Target, gluconokinase from Gluconobacter oxydans: MTEHETQMGLKPRFLVVMGVSGTGKTTVATGLATRLGWHFQEGDALHPPANVEKMSTGQPLTDADRAPWLALCHDWLREQVKAGHGAVLTCSALKRSYREQLRGDDLPIEFVHIDTSTGELADRLQRREGHFMPASLLPSQLATLEVPGDDEPVIRVSGEKHPDVVLEELIRHFQAED

Starting design, a helical minibinder of 75 residues: QDIFEAIFEAAEELREEYEDDPEFRETFDKLMEWKKAFEAGTLTQEERDDVVTAVLQNVTFDDVAEIFEIFLKSQ

Backbone model:
Amino acid sequence: MTEHETQMGLKPRFLVVMGVSGTGKTTVATGLATRLGWHFQEGDALHPPANVEKMSTGQPLTDADRAPWLALCHDWLREQVKAGHGAVLTCSALKRSYREQLRGDDLPIEFVHIDTSTGELADRLQRREGHFMPASLLPSQLATLEVPGDDEPVIRVSGEKHPDVVLEELIRHFQAED
Amino acid sequence: QDIFEAIFEAAEELREEYEDDPEFRETFDKLMEWKKAFEAGTLTQEERDDVVTAVLQNVTFDDVAEIFEIFLKSQ
Repeated sequence: MTEHETQMGLKPRFLVVMGVSGTGKTTVATGLATRLGWHFQEGDALHPPANVEKMSTGQPLTDADRAPWLALCHDWLREQVKAGHGAVLTCSALKRSYREQLRGDDLPIEFVHIDTSTGELADRLQRREGHFMPASLLPSQLATLEVPGDDEPVIRVSGEKHPDVVLEELIRHFQAED
Repeated sequence: QDIFEAIFEAAEELREEYEDDPEFRETFDKLMEWKKAFEAGTLTQEERDDVVTAVLQNVTFDDVAEIFEIFLKSQ
């Protein structure tokens, strides 16, 4: 590992990388975890069995169904805060109420919002081929997004850049704050 | 539209990008076995849950997981 990949002297942070699909959340989140030695969790992997069964039968999840999933994500973050090693969770976290559930009352959670223009998202999706991911469905996700307010602990980054560039900018940001 | 048909089609489209990724290949191989059972009409509910779990738990399938968001919203 290079000296910069360990980031000796950086304070541990507990991040949720959020945003609509196709913005590079997973690439940025796993890159942060690898470079900084922080723990990583894919939020979608934490759905309880009841939610998996609803998805597998084609039924929509309600906010009542999401609440126990968000509680599991919160519990994971709480365990990481107690351990003090730094952590990154991926979760679209499109609604303010979901972000409030992830934070709870007292966790020092920060959201990293990867904000990518509709045009760039459409171009990325079209390059993948296939009818299952048409760019025409992006407007519904963007309509669901409740952009984090000034009163929320959010770090905004432009997803117009390659995820590796976004990753380096985030690391420099954290270095400057420490 | 059947969510499993969409999952299997999406996995096959991702193969070119990720075929050299060992974790992708492991999940992809399982999905193709489940696809055979799905086409034969023998995919059990437990196996259906396993398909969804495999997609949700593998980061290289992040774009496939979007199927759940799109499918659920359309209902």

The site on the target had two flanks with exposed nonpolar side chains, one around Val52 and Met55 and the other around Phe132 and Leu137. It also included polar and charged residues, among them Ser21, Lys25, Asp44 and Arg128. The binder met this surface mainly with its first, third and fourth helices.

All structures here were predicted, and every binding outcome was calculated from them rather than measured. Each step was compared with the parent sequence, meaning the best design up to that point.

## Step 1: Leu56 and Asp63

Phenylalanine in place of Leu56, with methionine in place of Asp63, greatly reduced predicted binding. In the parent, Leu56 had rested against target Asp44 and His47, and Asp63 had formed a salt bridge with target Arg128. The variant could not be placed reliably on the target, so neither change could be singled out. Both were dropped.

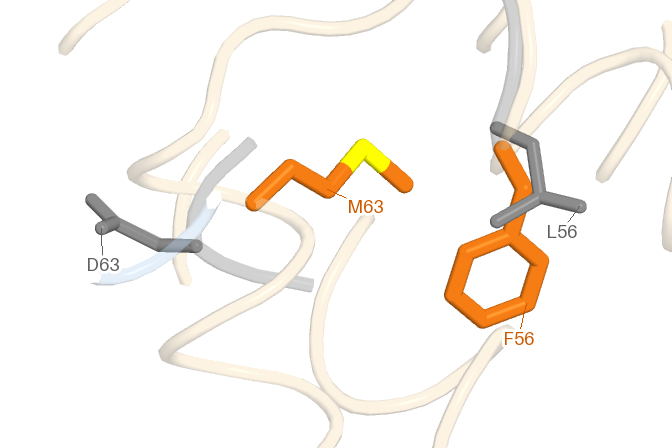
Phenylalanine in place of Leu56 and methionine in place of Asp63, with the parent overlaid on the new pose; old side chains are gray, new ones orange and target residues blue, though none is near enough to appear here. In every panel, a dashed line is a polar contact in that particular model; the discussion ignores those that don't recur across predictions.

## Step 2: Ile67 and Ile70

With tyrosine in place of Ile67 and alanine in place of Ile70, the binder was predicted to bind much more tightly. On helix 4, Ile67 had touched target Phe132, whereas Tyr67 lay against target Met133 and Leu137. Ala70 kept the contact that isoleucine had made with target Leu137. The aromatic ring plausibly covered this nonpolar patch better, and a smaller neighbor may have given it room. Both changes were carried forward.

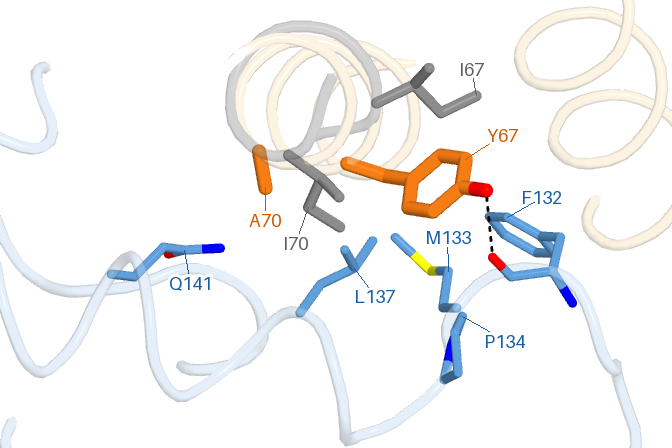
Tyrosine in place of Ile67 and alanine in place of Ile70, with target Phe132, Met133, Pro134 and Leu137.

## Step 3: Asp63 and Glu69

The modelled interface improved with glutamate in place of Asp63 and leucine in place of Glu69. In this parent, Asp63 only grazed target Arg128 and Met133; the longer glutamate made a salt bridge to Arg128 and touched target Phe132. Farther along helix 4, Leu69 lay against target Asp44, where Glu69 had brought two negative charges together. Better reach, relief of repulsion or both could explain the gain, although a few other contacts also shifted. The pair entered the parent sequence.

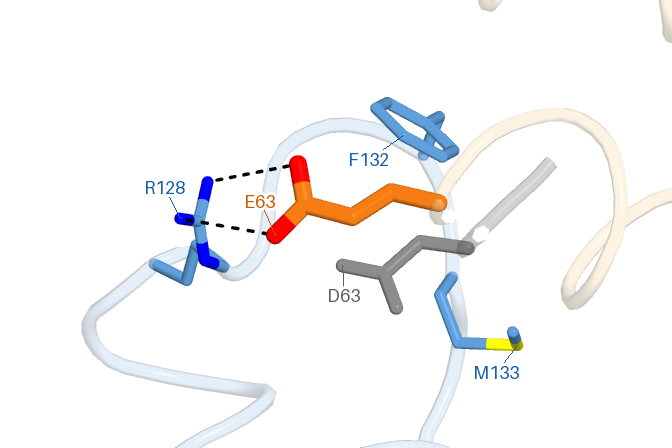
Glutamate in place of Asp63, with target Arg128, Phe132 and Met133.

## Step 4: Glu13 and Leu72

Methionine in place of Glu13 and asparagine in place of Leu72 left predicted binding about unchanged. On helix 1, Met13 still touched target Phe132 but lacked glutamate's hydrogen bond to its backbone. On helix 4, Asn72 stayed against target Met55 and added a hydrogen bond to the backbone of target Gln59. Gains and losses may have balanced, and the parent was retained.

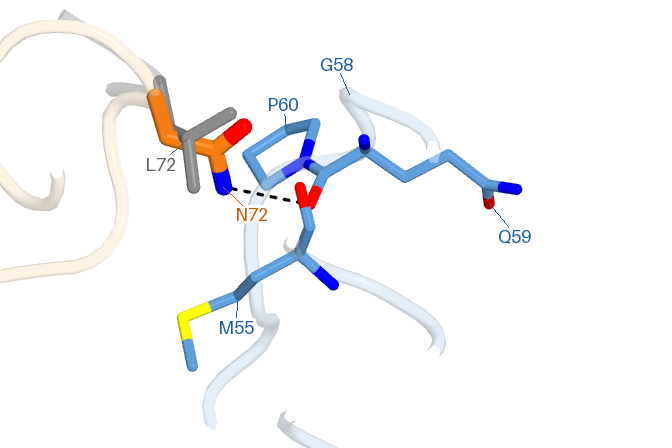
Asparagine in place of Leu72, with target Met55, Gly58, Gln59 and Pro60.

## Step 5: Glu66 and Phe68

Glutamine in place of Glu66, together with valine in place of Phe68, was strongly disfavored by the calculation. Glu66 had touched target Ser21, hydrogen-bonded to the backbone of Gly22 and formed a salt bridge with Lys25. Its helix 4 neighbor Phe68 had leaned on target Met55. With the charge and the ring both gone, no dependable binding arrangement emerged, and the parent stayed.

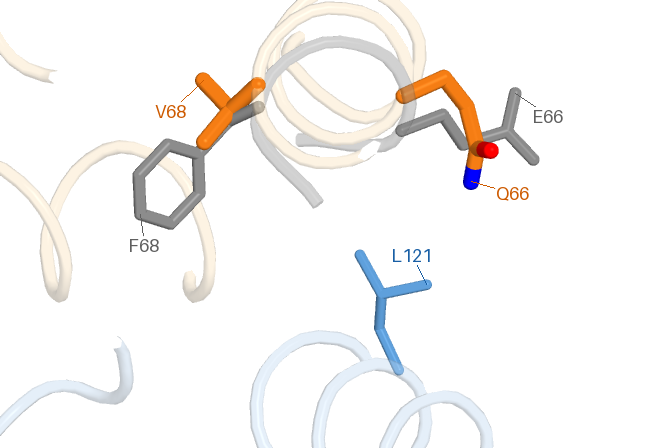
Glutamine in place of Glu66 and valine in place of Phe68, with the parent overlaid on the new pose near target Leu121.

## Step 6: Leu14 and Val52

A variant with methionine in place of Leu14 and tyrosine in place of Val52 came out far behind. Binder Leu14 had contacted target Phe132, while binder Val52, on helix 3, had nestled against the target's Val52, Met55 and Ser56. Tyrosine may have been too bulky there, but the predicted complex was too uncertain to show this. Neither change was kept.

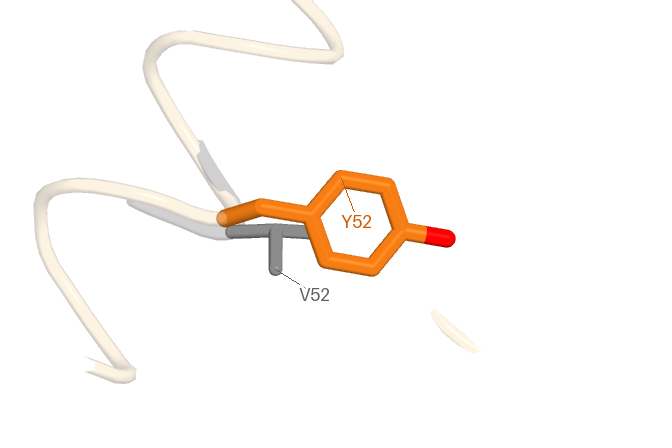
Tyrosine in place of binder Val52, with the parent overlaid on the new pose and no target residue near enough to draw.

## Step 7: Ile3 and Gln57

Predicted binding fell sharply with phenylalanine in place of Ile3 and leucine in place of Gln57. Ile3, early in helix 1, had touched target Ser56 and Gly58, and Gln57 on helix 3 had touched target Ala45. The variant had no well-defined position from which to read new contacts, and it was set aside.

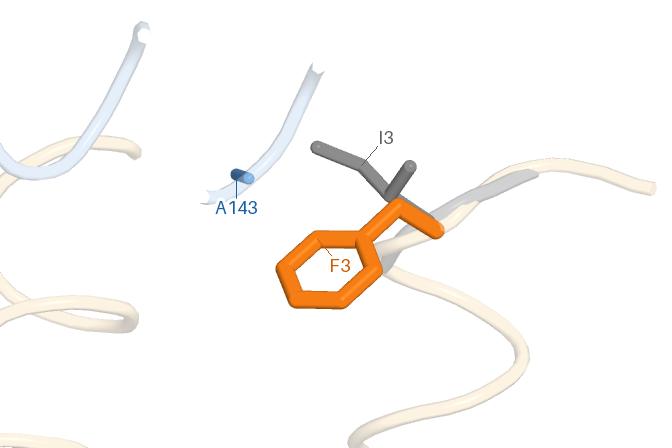
Phenylalanine in place of Ile3, with the parent overlaid on the new pose near target Ala143.

## Step 8: Ile3 and Ala70

Histidine in place of Ile3 and lysine in place of Ala70 gave a binder predicted to bind far more weakly. Ile3 had met target Ser56 and Gly58, and Ala70 had sat against target Leu137. A long, charged lysine could fit poorly beside that leucine, although the unreliable placement and the accompanying histidine left the cause open. The parent was kept.

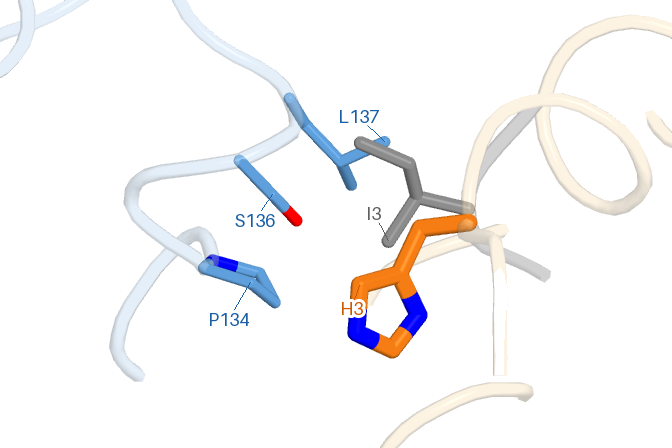
Histidine in place of Ile3, with the parent overlaid on the new pose near target Pro134, Ser136 and Leu137.

## Step 9: Glu13

Asparagine in place of Glu13 came out about level with the parent in the prediction. Glutamate had contacted target His131 and Phe132, whereas the shorter asparagine touched target Gly130 and hydrogen-bonded to its backbone. Together with step 4, this suggested that the target loop accepted several kinds of side chain at binder position 13 and needed no charge there. Glu13 was retained.

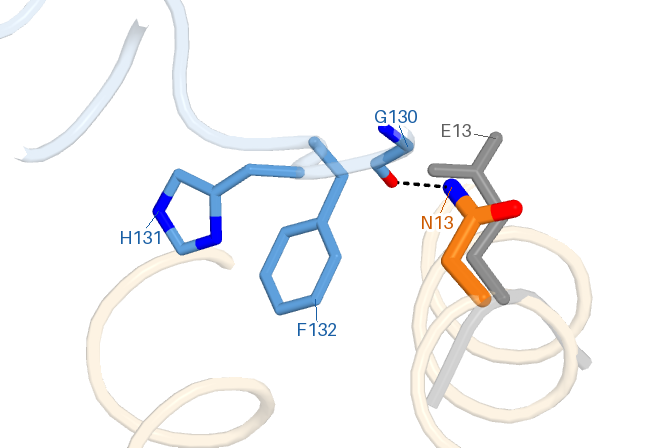
Asparagine in place of Glu13, with target Gly130, His131 and Phe132.

## Step 10: Tyr67

With glutamate in place of Tyr67, the modelled interface deteriorated severely. The parent's tyrosine had spread across target Phe132, Met133, Pro134 and Leu137, and the variant found no convincing fit. Exchanging a broad ring for a carboxylate, which is costly to bury against nonpolar groups, probably accounted for the loss. Tyr67 stayed.

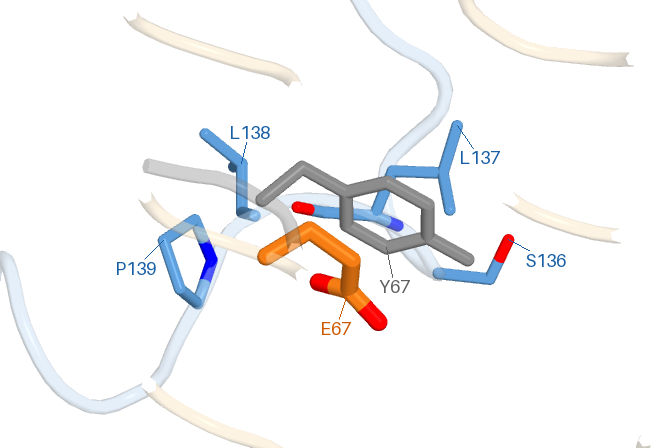
Glutamate in place of Tyr67, with the parent overlaid on the new pose near target Ser136, Leu137, Leu138 and Pro139.

## Step 11: Glu66 and Leu72

Glutamine in place of Glu66 and threonine in place of Leu72 reduced predicted binding. Gln66 hydrogen-bonded to target Asp44 and Ser92, giving up glutamate's links to target Gly22 and Lys25. Thr72 made only marginal contact, where leucine had rested on target Met55 and Gly58. The new hydrogen bonds apparently did not make up for the combined losses, and both changes were discarded.

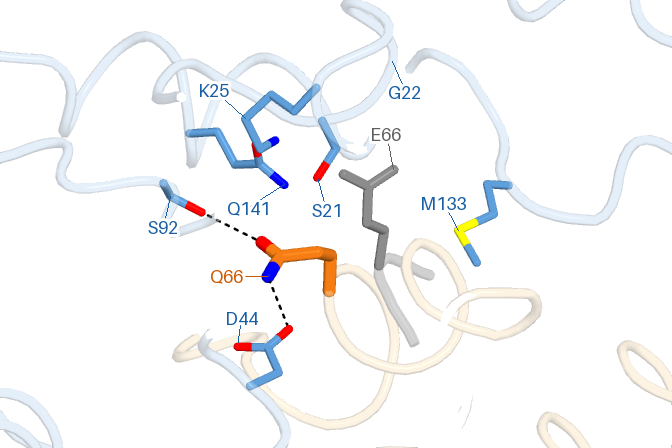
Glutamine in place of Glu66, with target Ser21, Gly22, Lys25, Asp44 and Ser92.

## Step 12: Ile3

Asparagine in place of Ile3 probably came out behind in the prediction. Isoleucine had lain against target Ser56 and Gly58, but asparagine only brushed Gly58. Elsewhere, binder Gln1 gained contact with target Thr57, while binder Glu66 lost its hydrogen bond to target Gly22. This tentatively suggested some value in isoleucine's packing, and Ile3 remained.

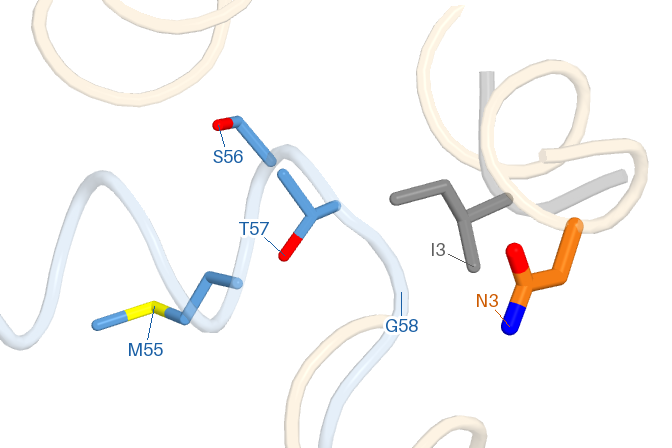
Asparagine in place of Ile3, with target Met55, Ser56, Thr57 and Gly58.

## Step 13: Gln57

Leucine in place of Gln57, this time alone, was heavily disfavored by the calculation. Glutamine had sat against target Ala45, and the leucine variant yielded no trustworthy complex. That modest contact did not explain so large an effect, but the result showed that this change could have sufficed for the loss in step 7. Gln57 was kept.

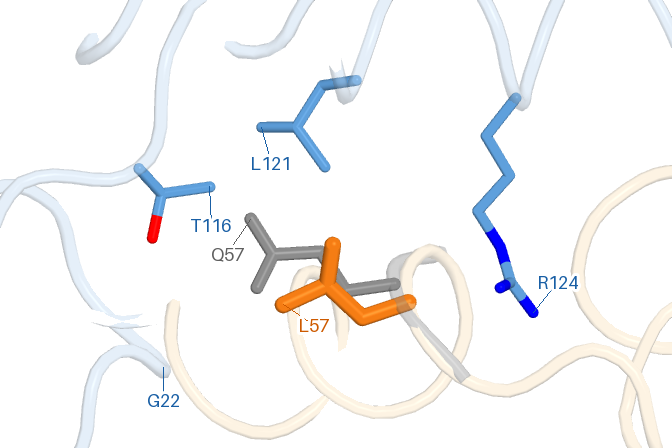
Leucine in place of Gln57, with the parent overlaid on the new pose near target Gly22, Thr116, Leu121 and Arg124.

## Step 14: Thr53 and Phe68

Predicted binding was greatly reduced by valine in place of Thr53 and glycine in place of Phe68. Thr53 had scarcely reached target Val52, whereas Phe68 had pressed on target Met55; the variant's placement was uncertain. Glycine removes the ring and tends to destabilize helices, making it the likelier cause, though it was not tested alone. The parent stood.

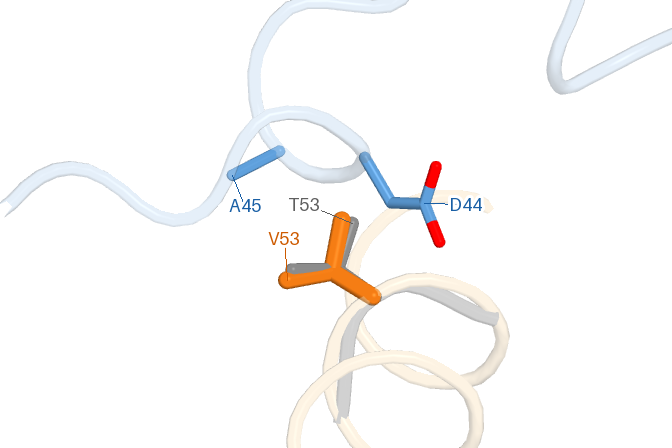
Valine in place of Thr53, with the parent overlaid on the new pose near target Asp44 and Ala45.

## Step 15: Glu66

With methionine in place of Glu66, the binder was predicted to bind much more weakly. Methionine preserved the contact with target Ser21 but made neither the backbone hydrogen bond to Gly22 nor the salt bridge to Lys25. Filling the space therefore seemed insufficient without the carboxylate, a reading consistent with both glutamine variants. Glu66 was retained.

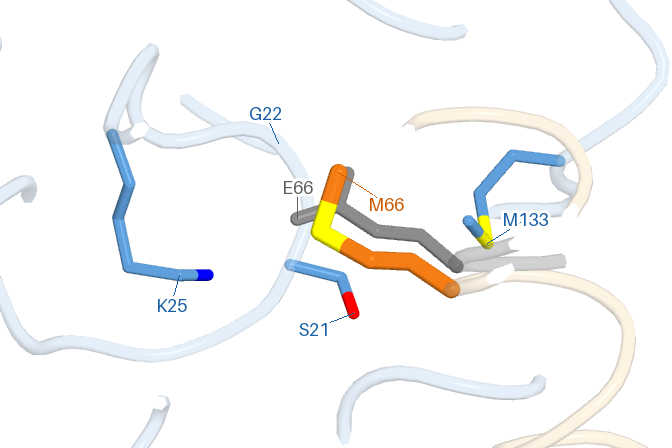
Methionine in place of Glu66, with target Ser21, Gly22, Lys25 and Met133.

## Step 16: Thr27 and Tyr67

The modelled interface deteriorated with valine in place of Thr27 and valine in place of Tyr67. Position 27, on helix 2, had no consistent target contact before or after. Val67 reached only Met133 within the target patch that tyrosine had covered, and helix 1 lost contacts with target Phe132. The smaller side chain at 67 was the more plausible cause. Neither change was adopted.

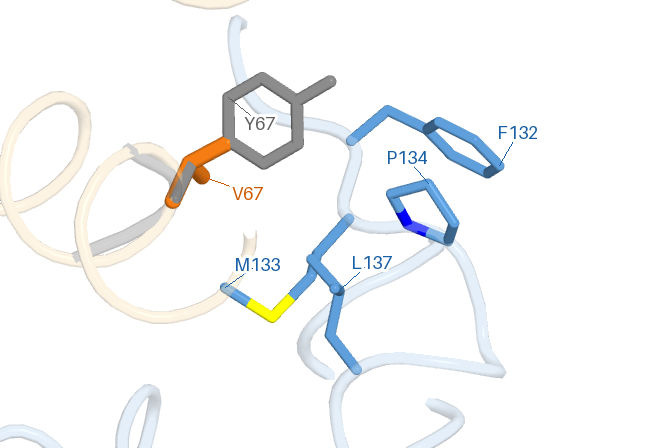
Valine in place of Tyr67, with target Phe132, Met133, Pro134 and Leu137.

## Step 17: Asp49

Valine in place of Asp49 came out slightly ahead in the prediction. On helix 3, the aspartate had touched target Val52 and hydrogen-bonded to target Ser56, but it also lay close to the negative charge of target Glu53. Valine kept contact with Glu53 without that repulsion, which may have just outweighed the lost hydrogen bond. Val49 joined the parent sequence.

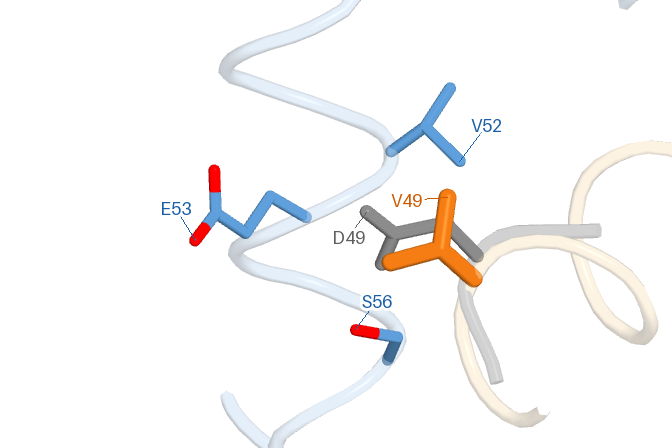
Valine in place of Asp49, with target Val52, Glu53 and Ser56.

## Step 18: Arg48 and Tyr67

Glutamine in place of Arg48 and glutamine in place of Tyr67 were together disfavored by the calculation. Either residue at position 48 only skimmed target Ser56. Gln67 still touched target Phe132 and Pro134 but no longer met Met133 or Leu137, again pointing to poorer coverage of the nonpolar patch. The parent was left as it was.

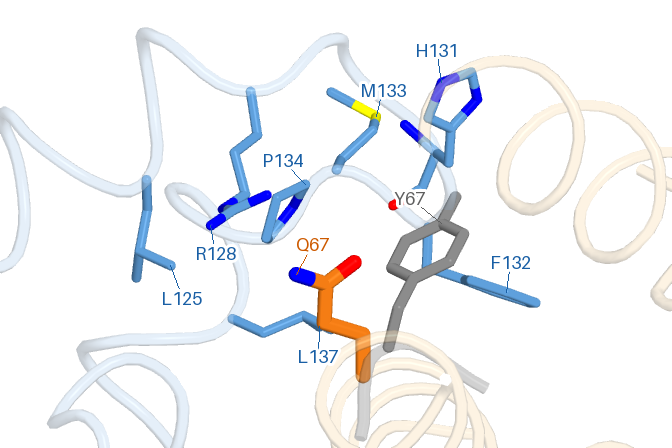
Glutamine in place of Tyr67, with target residues including Phe132, Met133, Pro134 and Leu137.

## Step 19: Val52 and Leu56

Phenylalanine in place of Val52 and tryptophan in place of Leu56 lowered predicted binding steeply. Binder Val52 had fitted against target Val52 and Ser56, and binder Leu56 against target Asp44. No reliable arrangement was obtained with the two large rings. As in steps 1 and 6, crowding along helix 3 was a possible reason, and the changes were dropped.

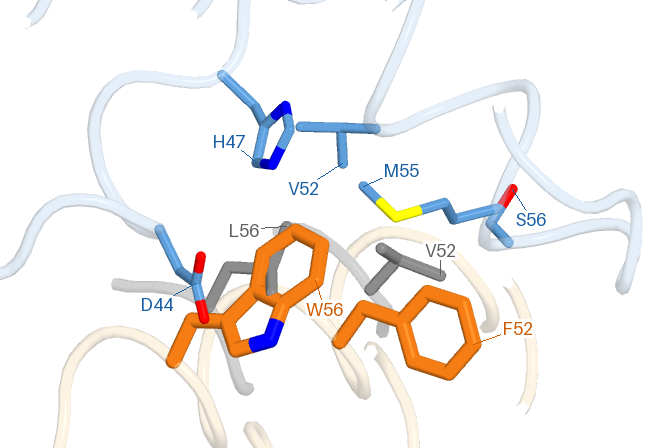
Tryptophan in place of Leu56 and phenylalanine in place of binder Val52, with target Asp44, His47, Val52, Met55 and Ser56.

## The resulting design

Best sequence of the series: QDIFEAIFEAAEELREEYEDDPEFRETFDKLMEWKKAFEAGTLTQEERVDVVTAVLQNVTFDEVAEYFLAFLKSQ

This design carried Val49, Glu63, Tyr67, Leu69 and Ala70 from steps 2, 3 and 17. It was predicted to bind far more tightly than the start, and its interface was modelled with confidence.

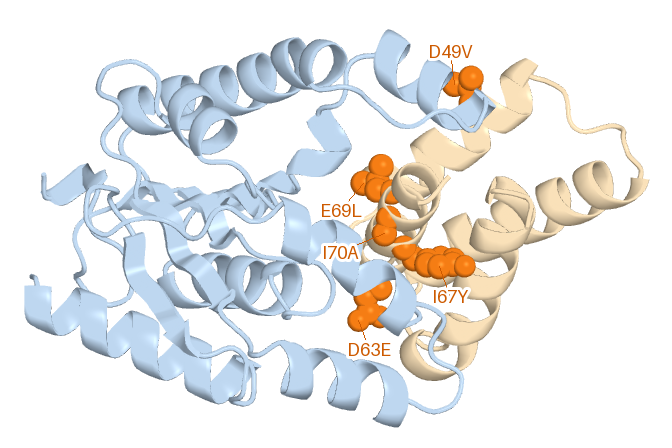
The whole final complex, with the target pale blue, the binder pale orange and side chains that differ from the start as orange spheres.

## What the predictions favored

The clearest preferences lay on binder helix 4: glutamate at 66, facing target Lys25 and the Gly22 backbone, and tyrosine at 67, covering the nonpolar patch around target Met133. Every replacement of Glu66 or Tyr67 was disfavored. The predictions also favored a small alanine at 70, a glutamate at 63 long enough to reach target Arg128, and phenylalanine at 68 against target Met55, though these preferences came only from paired changes.

Near the target's acidic Asp44 and Glu53, the calculations favored designs with nonpolar residues at binder positions 69 and 49, the latter only slightly. They also favored keeping Gln57 and, less certainly, Ile3, while position 13 was tolerant. Beyond disturbing Glu66 or Tyr67, the predictions argued against leucine at 57 and, on paired evidence alone, against lysine at 70 and bulky aromatic rings in place of binder Val52 and Leu56.